# Reshaping an antibody interface against a Balneolaceae protein

The starting design is an antibody Fv set against an N-acetyltransferase domain-containing protein from Balneolaceae, of which this sequence may be a single domain.

Target: MKLFDLKTGDWIEAEISLASNKDIDQIKFSKEFLFDWSQEKSNSVFKILERSSGNILGLISVTDFAKELRIHINLLEVSKPNTGRNKRIEGIAGRLISFVVKESFKKGYNGFVSLRPKTALVKHYKTKYGFKELGKVMVIDGIDALQLIRKFDKQ

Starting design: VH: QVQLVQSGAEVKETGESLNISCKVSGNSFTFSVVSWVRQMPGNGLEWMGRIRPSFSHTNYRPSFQGHVTISADKSTSTAYLQWRSLKASDTAMYYCARHESGERPSPDEDSDVDIWGQGTMVTVSS VL: EIVMTQSPLTLPVTPGAPASISCRSSQSLKNFFTKNDLDWYLQKPGQSPQLLIYLVSNRASGVPDRFSGSGSGTDFTLKISRVEAEDVGVYYCMQVFGYIDFGQGTRLEIK

Structure prediction before any mutation:
């Protein structure tokens, strides 16, 4: 897949794959991630990396609740150089969320994905990604999930 | 405590309609998925379909699609299995089952919670 | 739809002896998240089915440690280290990926 580099104006090649325990251990010593990803080793953790450098641009942790036909996002983080007004690579979080939503469709869950945002982020997930509130969590499925994929899977 | 209480045994004739129920008492319905399982006399378990009541999302095994209808009423926390026209081959025990998982397993809770109703015996005579 | 094949279909066991039940799926149950979605159920005579083992090897709450599960991909095994009279019933393996598919059942009997 391609992501846009805001500093060069060029597209870069990126790749999503399972994060190994080695990947998680290496980011533990990096200053680029704030959360302690070692707590997520028991979950499925995916990395998105820049192919040219091998740099990890972001991480997403998920749990597959197969009996509930839903995929739950436990944690999502974009690397520090790619956050804020001076970010280098655009669209990392959107691509990771779109990847999880696509996996939900592939498993027959109709794109059903859940997450528990901080209160300050409820409006962000609603307006940017199309999630809806359901009690203490937010969810997306069906047509809204398809629209998320179309919005964030653009080159 | 979460419990699934099914409606009582039914004795019917071919061609009649039937609606059997599965009432969920106790916990929230938020992420619950309720399945219906058939067990014909002397035979094994056969999954018929399931519903997510919060969104009325249904999935059927293809062999049951069009023959039965699975529905739910969120206000009463009740799932339903319905036949428009019963066949003699519908004679069986019918179970509802609910699967319940947290957003993340607790270190102190090492299991999914899986709860089955007591069963509803349906007898269809020709 | 995944065909689940159990072996044996009838298992007579002397009290206190070990027992082993095999379950084979027509395709791999290893999901994209590296977990096998395979469960084991026991239906005792006259009762509803009850969960014994989930995700291949995890015992459900209240299940004695004489029950254990193992396997990966297409081949799975339920073991009982010492069969007791209360273990009589029909054992089913079940997969949850896509549809739900049960094995044929294995009837455990005391000799």
């Amino acid at each position: 897949m391609k992501l846009f580099d805001l500093k060069t104006g060029d597209w870069i090649e990126a790749e999503i794959s399972l994060a190994s325990n080695k990947d998680i251990d290496q980011i533990k010593f990096s200053k680029e991630f704030l959360f302690d990803w070692s707590q997520e080793k028991s979950n499925s953790v995916f990395k998105i990396l820049e192919r040219s450098s091998g740099n990890i641009l972001g991480l997403i942790s998920v749990t597959d609740f197969a009996k509930e036909l839903r995929i739950h996002i436990n944690l999502l983080e974009v690397s520090k150089p790619n956050t804020g007004r001076n970010k280098r690579i655009e669209g990392i979080a959107g691509r990771l969320i779109s990847f999880v939503v696509k996996e939900s469709f592939k498993k027959g869950y109709n794109g059903f994905v859940s997450l528990r945002p901080k209160t300050a982020l409820v409006k962000h997930y609603k307006t940017k990604y199309g999630f809806k509130e359901l009690g203490k969590v937010m969810v997306i499925d069906g047509i809204d999930a398809l629209q998320l994929i179309r919005k964030f899977d653009k080159q | 405590q979460v419990q699934l209480v099914q409606s009582g045994a039914e004795v019917k004739e071919t061609g009649e309609s039937l609606n059997i129920s599965c009432k969920v008492s106790g916990n929230s319905f938020t992420f619950s998925v309720v399945s219906w399982v058939r067990q014909m006399p002397g035979n094994g378990l056969e999954w018929m379909g399931r519903i997510r009541p919060s969104f009325s999302h249904t999935n059927y095994r293809p062999s049951f699609q069009g023959h039965v209808t699975i529905s739910a009423d969120k206000s009463t926390s009740t799932a339903y299995l319905q036949w428009r026209s019963l066949k003699a081959s519908d004679t069986a025990m019918y179970y509802c089952a609910r699967h319940e998982s947290g957003e993340r397993p607790s270190p102190d809770e090492d299991s999914d919670v899986d709860i089955w109703g007591q069963g509803t015996m349906v007898t269809v005579s020709s | 739809e995944i065909v689940m094949t159990q072996s044996p279909l009838t298992l007579p066991v002397t009290p206190g002896a070990p027992a082993s039940i095999s379950c084979r799926s027509s395709q791999s149950l290893k999901n994209f998240f590296t977990k096998n979605d395979l469960d084991w159920y026991l239906q005792k005579p006259g009762q509803s089915p009850q969960l014994l083992i989930y995700l291949v090897s995890n015992r459900a709450s209240g299940v004695p440690d004489r029950f254990s599960g193992s396997g990966s991909g297409t081949d799975f095994t339920l073991k009982i280290s010492r069969v007791e009279a209360e273990d009589v019933g029909v054992y089913y393996c079940m997969q949850v990926f896509g549809y739900i598919d049960f094995g044929q059942g294995t009837r455990l009997e005391i000799k």

Numbering runs sequentially along each chain and follows no antibody scheme. All structures and binding changes here are computed by a model that assesses predicted interfaces, and none is measured.

The antibody gathers around the target stretch from Asp64 to Leu69. Heavy-chain Arg52 and Ser101 form hydrogen bonds there, and light-chain Asp39 makes a salt bridge with target Lys67. On one side, heavy-chain Phe31 and Phe55 rest against target Phe112 and Val139. On the other, light-chain Phe32 and Phe33 cover a patch around target Phe46.

Each candidate is built from and compared with the parent, the best design so far.

## Candidate 1

Q: Heavy-chain Ser101 lies against target Phe65 and hydrogen-bonds through its backbone to target Glu68, while neighbouring Gly102 grazes the same phenylalanine. What follows from aspartate in place of Ser101 and serine in place of Gly102, with glutamate in place of light-chain Asp39, the partner of target Lys67?

A: A large predicted loss, with no reliable pose to inspect. An added carboxylate near target Glu68 may be repelled, but the replacements cannot be judged separately.

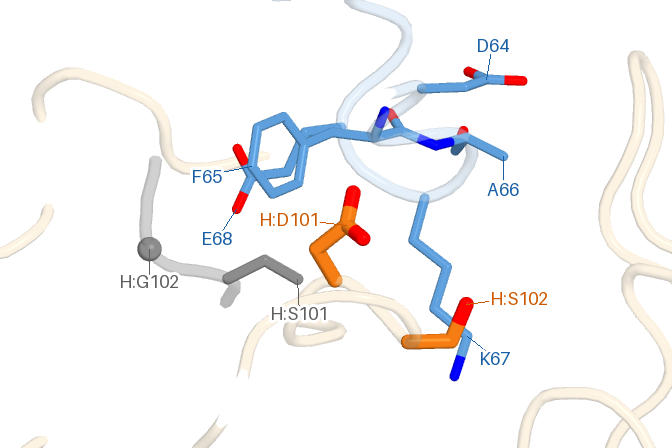
Heavy-chain Asp101 and Ser102 are overlaid on the parent's pose near target Phe65 and Glu68, with old side chains gray, new ones orange and target residues blue. Here and below, any dashes link polar atoms that lie close in one sampled model; the description keeps to bonds found in a majority of the models.

## Candidate 2

Q: In the heavy chain, Arg50 touches target Leu69, Arg52 hydrogen-bonds to the backbone of target Glu68 and Leu69, and Arg104 brushes target Asn43. What about glycine in place of Arg50 and tyrosine in place of both Arg52 and Arg104?

A: This candidate comes out far behind in the prediction, and its placement is uncertain. Losing long, positive side chains near target Glu68 plausibly costs both packing and polar contacts.

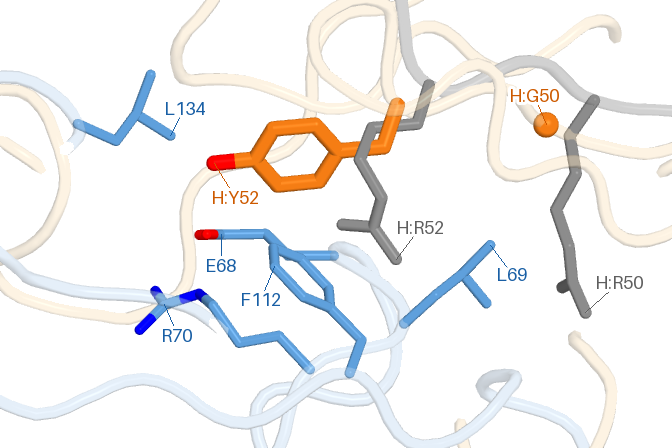
Heavy-chain Tyr52 and Gly50 appear with target Glu68, Leu69 and Phe112.

## Candidate 3

Q: Heavy-chain Thr30 and Arg50 meet target Leu134 and Leu69, respectively, and light-chain Lys35 just reaches target Ser42. What happens with isoleucine in place of Thr30, lysine in place of Arg50 and leucine in place of Lys35?

A: Predicted affinity decreases sharply. Lysine preserves the charge at heavy-chain position 50, but without a dependable pose the cause stays open.

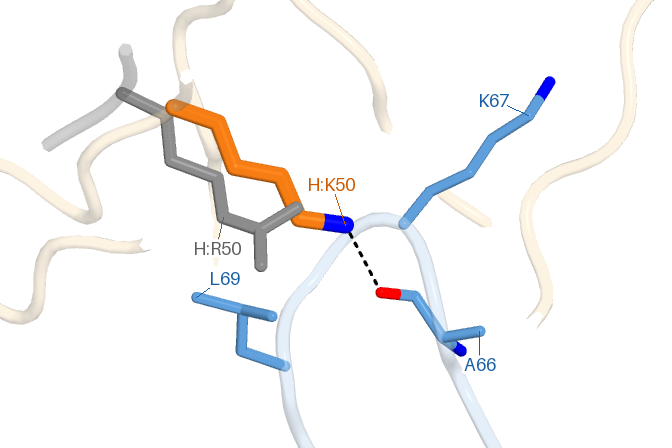
Lysine in place of heavy-chain Arg50 is shown with target Ala66, Lys67 and Leu69.

## Candidate 4

Q: Heavy-chain Arg52 holds the backbone of target Glu68 and Leu69, heavy-chain His57 hydrogen-bonds to target Asp141, and heavy-chain Arg104 skims target Asn43. How does lysine in place of both arginines fare, with arginine in place of His57?

A: The prediction is about level, so the parent stays. Lys52 keeps the bond to target Glu68 and contact with target Phe112. Arg57 finds no steady partner, and Lys104 sits near the like charge of target Arg70. The bond to target Asp141 appears dispensable in this combination.

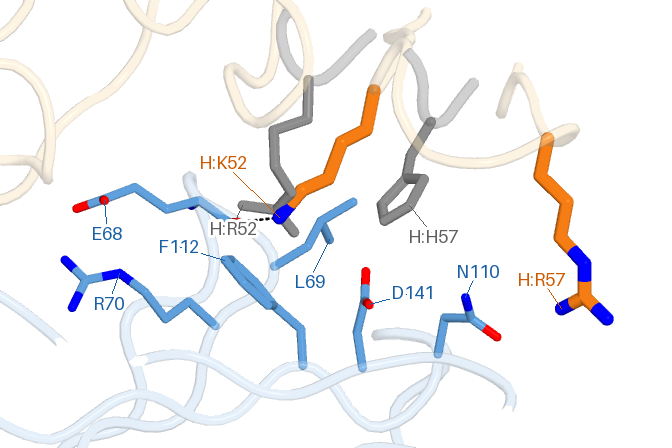
Heavy-chain Lys52 and Arg57 are drawn with target Glu68, Leu69, Phe112 and Asp141.

## Candidate 5

Q: Light-chain Phe33 nestles among target Phe46, Val62 and Ile71. What comes of tyrosine in place of Phe33, plus proline in place of heavy-chain Ser101, which bonds to target Glu68, and serine in place of heavy-chain Arg104, beside target Asn43?

A: The predicted loss is large, and no trustworthy pose emerges. Proline lacks a backbone hydrogen to donate, and tyrosine brings a hydroxyl into a largely nonpolar patch. Either could contribute.

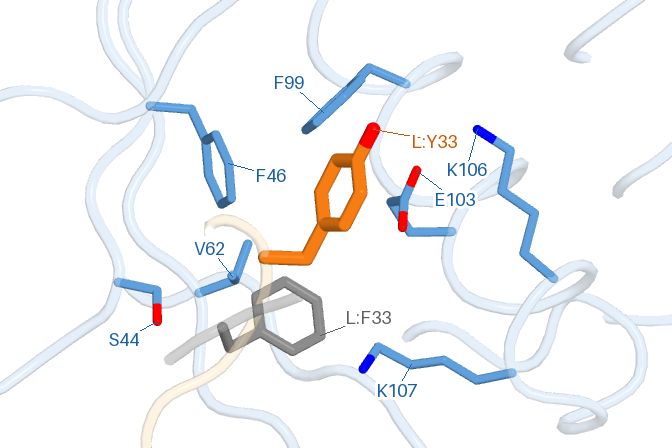
Tyrosine in place of light-chain Phe33 appears with target Phe46, Val62, Glu103 and Lys107.

## Candidate 6

Q: In the heavy chain, His57 bonds to target Asp141, while Glu100 and Asp114 lightly touch target Glu68 and Lys67, respectively. What about arginine in place of His57, valine in place of Glu100 and glutamate in place of Asp114?

A: Predicted affinity increases, and all three pass into the new parent. The pose shifts, with Glu114 forming a salt bridge to target Lys67 and the Val100 backbone bonding to that same lysine. Arg57 grazes target Gly108 and Asn110. Heavy-chain Pro105 gains contact with target Arg70 and His72, while heavy-chain Thr30 leaves target Leu134.

The longer acid probably reaches the lysine more easily, and valine may relieve repulsion from target Glu68, though the credit belongs to the set.

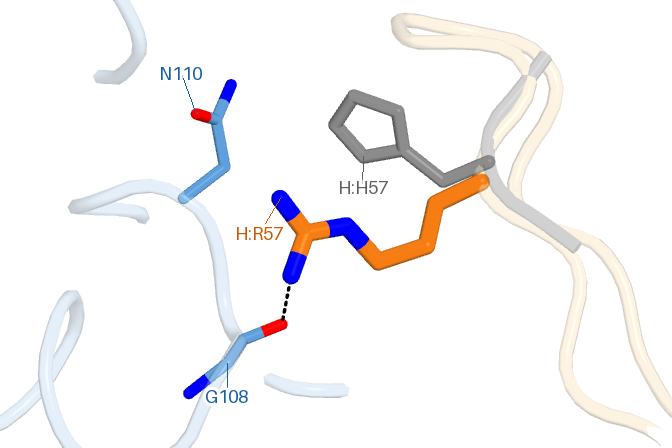
Arginine in place of heavy-chain His57 is shown near target Gly108 and Asn110, with the old binder overlaid on the new pose.

## Candidate 7

Q: The backbone of heavy-chain Val100 now bonds to target Lys67. What does glutamine in place of Val100 do?

A: It comes out behind in the prediction. The bond fades to a faint contact, the pose shifts, and heavy-chain Pro105 loses its backbone bond to target Arg70. Valine's branched side chain may help indirectly, by shaping the loop.

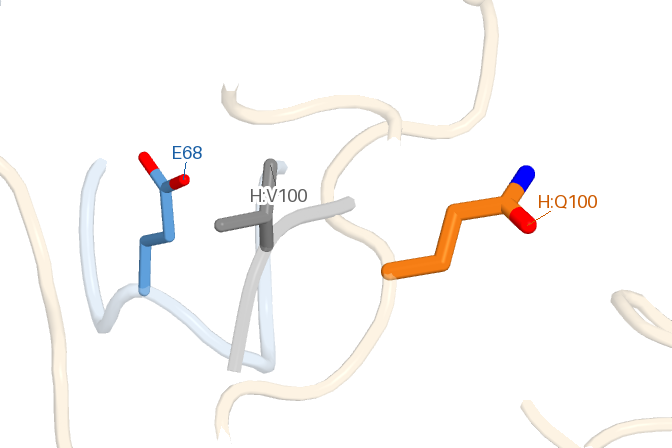
Glutamine in place of heavy-chain Val100 is drawn with target Glu68.

## Candidate 8

Q: Light-chain Asp39 lies against target Lys67 in a salt bridge. What happens with glutamate in place of Asp39, on its own?

A: Predicted affinity is essentially unchanged, and the parent is retained. Glutamate keeps both packing and salt bridge, so either acid seems to serve. This points toward the heavy-chain replacements as the trouble in candidate 1, although that parent differs.

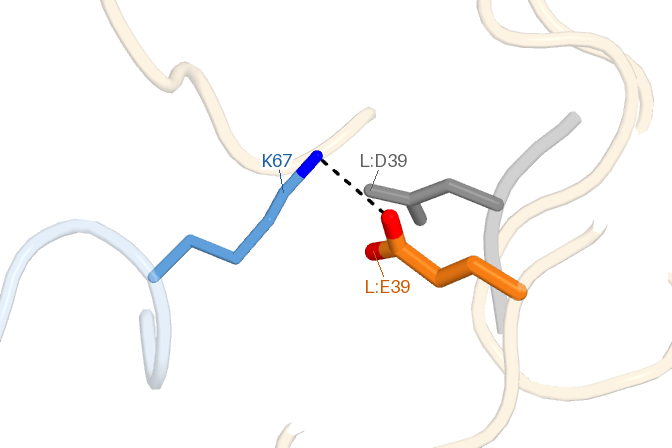
Glutamate in place of light-chain Asp39 appears beside target Lys67.

## Candidate 9

Q: Heavy-chain Phe55 rests on target Tyr109 and Asn110, heavy-chain Glu103 has no steady partner, and heavy-chain Pro105 meets target Arg70, His72 and Arg116. What follows from glycine in place of Phe55, leucine in place of Glu103 and tyrosine in place of Pro105?

A: The prediction is roughly a tie, and none is kept. Gly55 has no lasting contact, while Leu103 meets target Phe65 and Tyr105 leans on target His72. Heavy-chain Ser54 also gains a bond to target Asp141. New contacts may offset those lost.

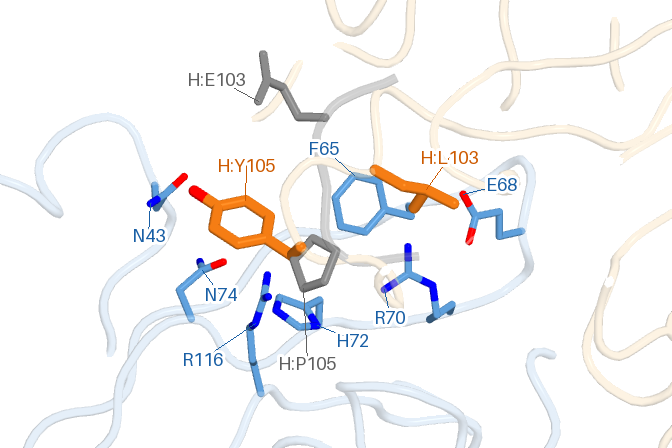
Heavy-chain Tyr105 and Leu103 are shown with target Phe65, Arg70, His72 and Arg116.

## Candidate 10

Q: Heavy-chain Val33 sits against target Lys67, Glu68 and Leu69, while heavy-chain Phe55 and Arg57 border the target loop around Asn110. What about tyrosine in place of Val33, glutamine in place of Phe55 and threonine in place of Arg57?

A: Predicted affinity decreases greatly, and the antibody cannot be placed reliably. Tyrosine may be too bulky for valine's space, though the other replacements could also matter.

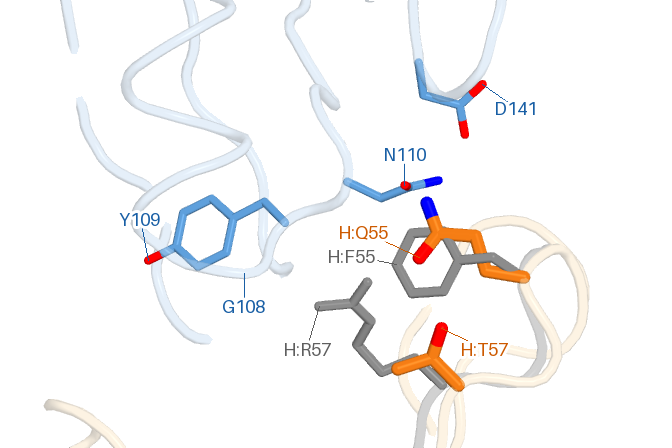
Heavy-chain Gln55 and Thr57 are overlaid on the parent's pose near target Gly108, Tyr109, Asn110 and Asp141.

## Candidate 11

Q: How does aspartate in place of heavy-chain Val33 fare alone, at that contact with target Lys67, Glu68 and Leu69?

A: It falls far behind in the prediction, without a settled pose. Aspartate is close to valine in size, so the likely problem is a partly buried negative charge beside target Glu68.

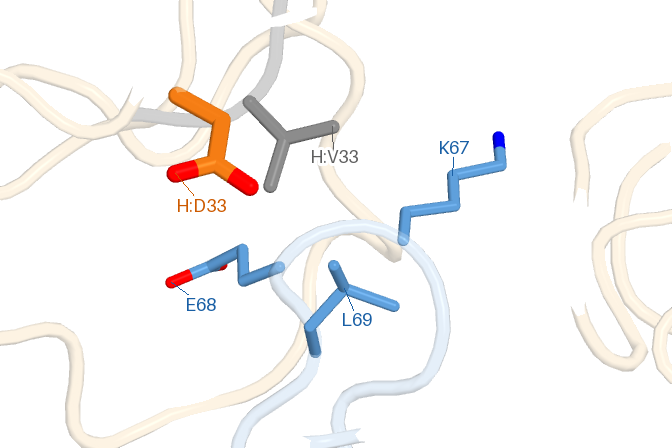
Aspartate in place of heavy-chain Val33 appears with target Lys67, Glu68 and Leu69.

## Candidate 12

Q: Heavy-chain Arg50 brushes target Ala66 and Leu69, heavy-chain Arg52 bonds to the backbone of target Glu68, Leu69 and Tyr109, and light-chain Thr34 grazes target Leu18 and Ser44. What comes of tyrosine in place of Arg50, threonine in place of Arg52 and valine in place of Thr34?

A: A large predicted loss follows, with the pose unresolved. Threonine is probably too short to reach the target backbone. As in candidate 2, however, both arginines go together, so neither can be singled out.

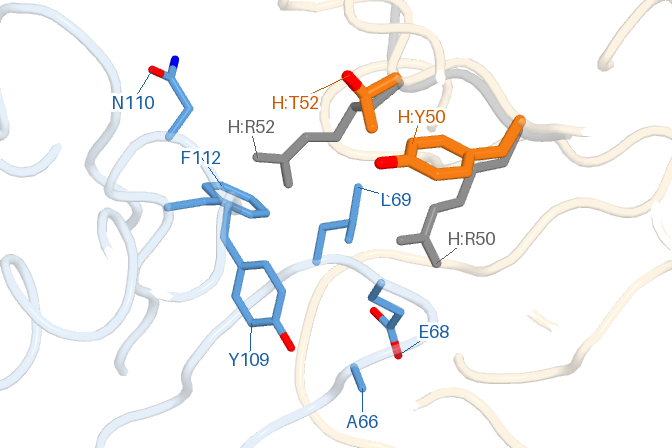
Heavy-chain Thr52 and Tyr50 are overlaid on the parent's pose near target Ala66, Glu68, Leu69 and Tyr109.

## Candidate 13

Q: Besides bonding to the target backbone, heavy-chain Arg52 lies along target Leu69 and Phe112. What does lysine in place of Arg52 do by itself?

A: It brings a predicted gain and is carried forward. Lysine keeps that packing and the bonds to target Glu68 and Leu69, but drops the one to target Tyr109. A long, positive hydrogen-bond donor seems to suit the site, though the contacts do not explain lysine's advantage.

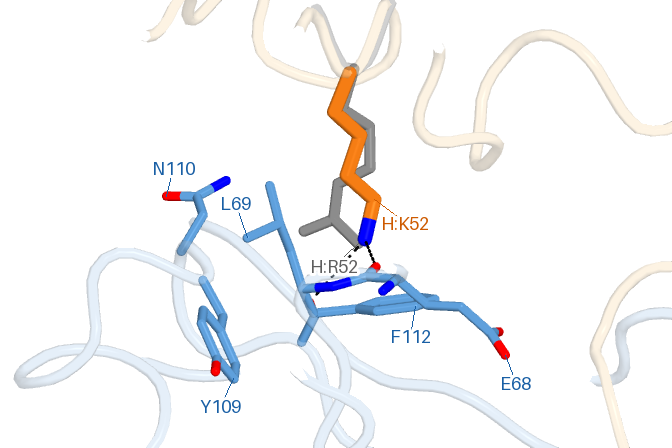
Lysine in place of heavy-chain Arg52 is drawn with target Glu68, Leu69, Tyr109 and Phe112.

## Candidate 14

Q: Heavy-chain Val34 has no steady target contact, heavy-chain Pro105 now only skims target Arg70 and Val137, and light-chain Phe32 covers target Phe46, Phe99 and Glu103. What about isoleucine in place of Val34, threonine in place of Pro105 and serine in place of Phe32?

A: The candidate comes out ahead in the prediction and becomes the parent. Ser32 hydrogen-bonds to target Lys107, and the backbone of heavy-chain Arg104 gains a bond to target Arg116. Neither Ile34 nor Thr105 holds the target steadily. Removing proline may let the loop adjust, but no replacement is isolated.

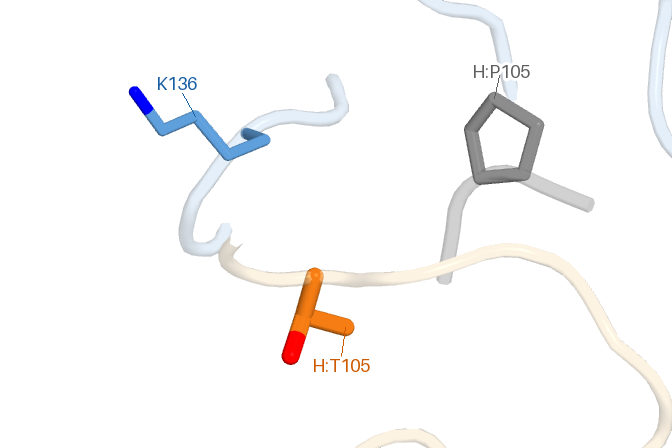
Threonine in place of heavy-chain Pro105 is shown with target Lys136, the old binder overlaid on the new pose.

## Candidate 15

Q: Light-chain Asn31 hydrogen-bonds to target Asp64. What happens with serine in place of Asn31?

A: Predicted affinity decreases. Serine makes no stable contact, and light-chain Ser32 and Phe33 lose, respectively, the bond to target Lys107 and the packing against target Ser44. Asparagine's longer reach probably anchors this loop.

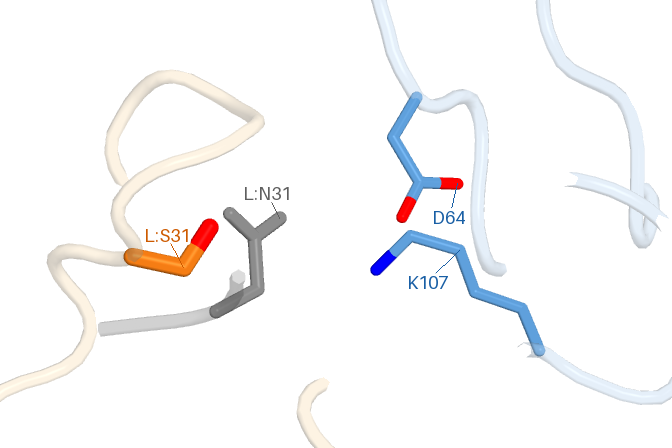
Serine in place of light-chain Asn31 appears with target Asp64 and Lys107.

## Candidate 16

Q: Heavy-chain Glu103 and Ser106 lack steady target partners, and heavy-chain Pro107 just reaches target Lys136. What follows from glutamine in place of Glu103, arginine in place of Ser106 and aspartate in place of Pro107?

A: The prediction hardly moves, so the parent stands. Gln103 brushes target Phe65, Arg70 and His72, the other two find no firm contact, and heavy-chain Arg104 loses its bond to target Arg116. This stretch seems tolerant, perhaps because it engages so loosely.

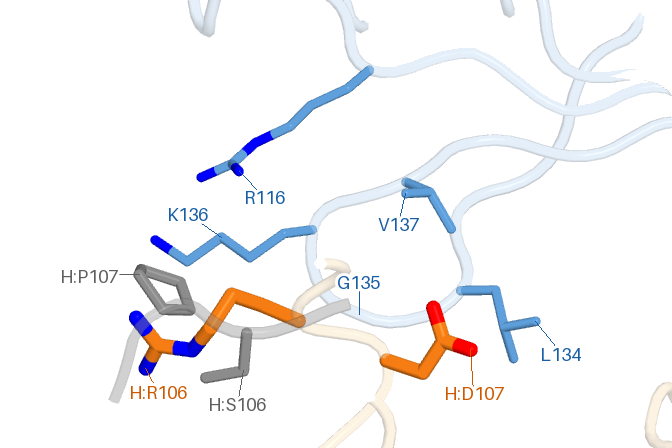
Heavy-chain Asp107 and Arg106 are shown with target Arg116, Leu134 and Lys136, the old binder overlaid on the new pose.

## Candidate 17

Q: Heavy-chain Thr30 has no consistent target contact in this parent. What does isoleucine in place of Thr30 do?

A: The result is a predicted loss. Isoleucine also has no steady partner, yet heavy-chain Lys52 loses its bond to target Leu69, and heavy-chain Val33 and light-chain Asp39 no longer pack against target Lys67. An indirect effect on loop shape is possible.

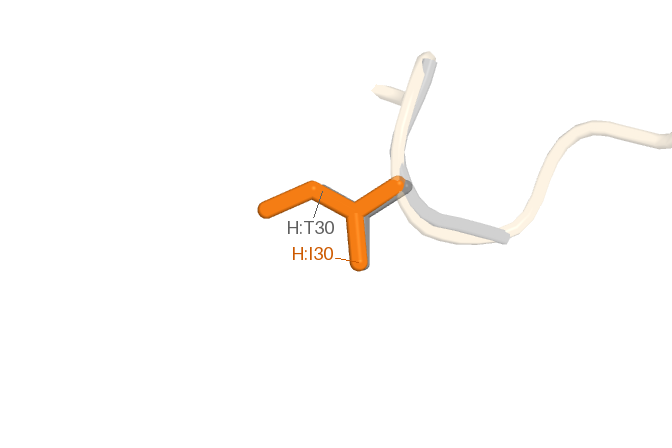
Isoleucine in place of heavy-chain Thr30 is shown with no target residue near enough to draw.

## The resulting design

Candidate 14 is the best overall, far ahead of the start in the prediction and with a confidently modelled interface. It carries heavy-chain Ile34, Lys52, Arg57, Val100, Thr105 and Glu114, plus light-chain Ser32.

Final design: VH: QVQLVQSGAEVKETGESLNISCKVSGNSFTFSVISWVRQMPGNGLEWMGRIKPSFSRTNYRPSFQGHVTISADKSTSTAYLQWRSLKASDTAMYYCARHVSGERTSPDEDSDVEIWGQGTMVTVSS VL: EIVMTQSPLTLPVTPGAPASISCRSSQSLKNSFTKNDLDWYLQKPGQSPQLLIYLVSNRASGVPDRFSGSGSGTDFTLKISRVEAEDVGVYYCMQVFGYIDFGQGTRLEIK

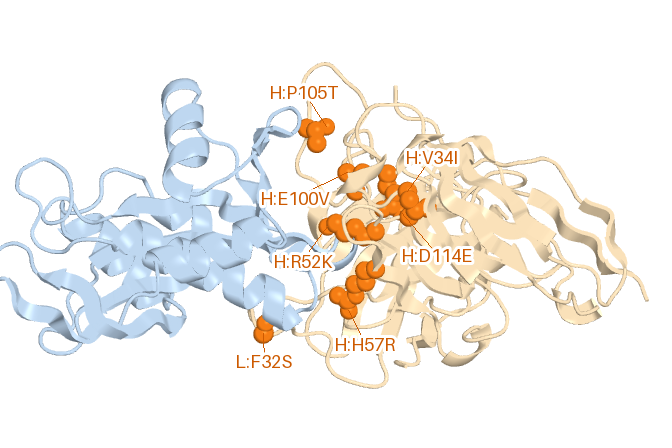
The whole final complex shows the target in pale blue and the binder in pale orange, with side chains that differ from the start as orange spheres.

## What this target wants

The predictions favor surrounding target Lys67 with acids: glutamate at heavy-chain position 114 and either aspartate or glutamate at light-chain position 39. Along target Lys67 to Leu69, they favor compact, nonpolar valines at heavy-chain positions 33 and 100 and a long positive donor, preferably lysine, at heavy-chain position 52. On the flanks, the favored design keeps light-chain Asn31 bonded to target Asp64, light-chain Phe33 in the patch around target Phe46, and heavy-chain Phe31 against target Phe112.

The predictions argue against aspartate at heavy-chain position 33, glutamine at 100 and isoleucine at 30, and against shortening light-chain Asn31 to serine. Every candidate replacing heavy-chain Arg50, heavy-chain Ser101 or light-chain Phe33 shows a large predicted loss, though always alongside other replacements. There is more room to vary heavy-chain positions 103 and 105 to 107, provided the contacts around target Lys67, Glu68 and Leu69 are preserved.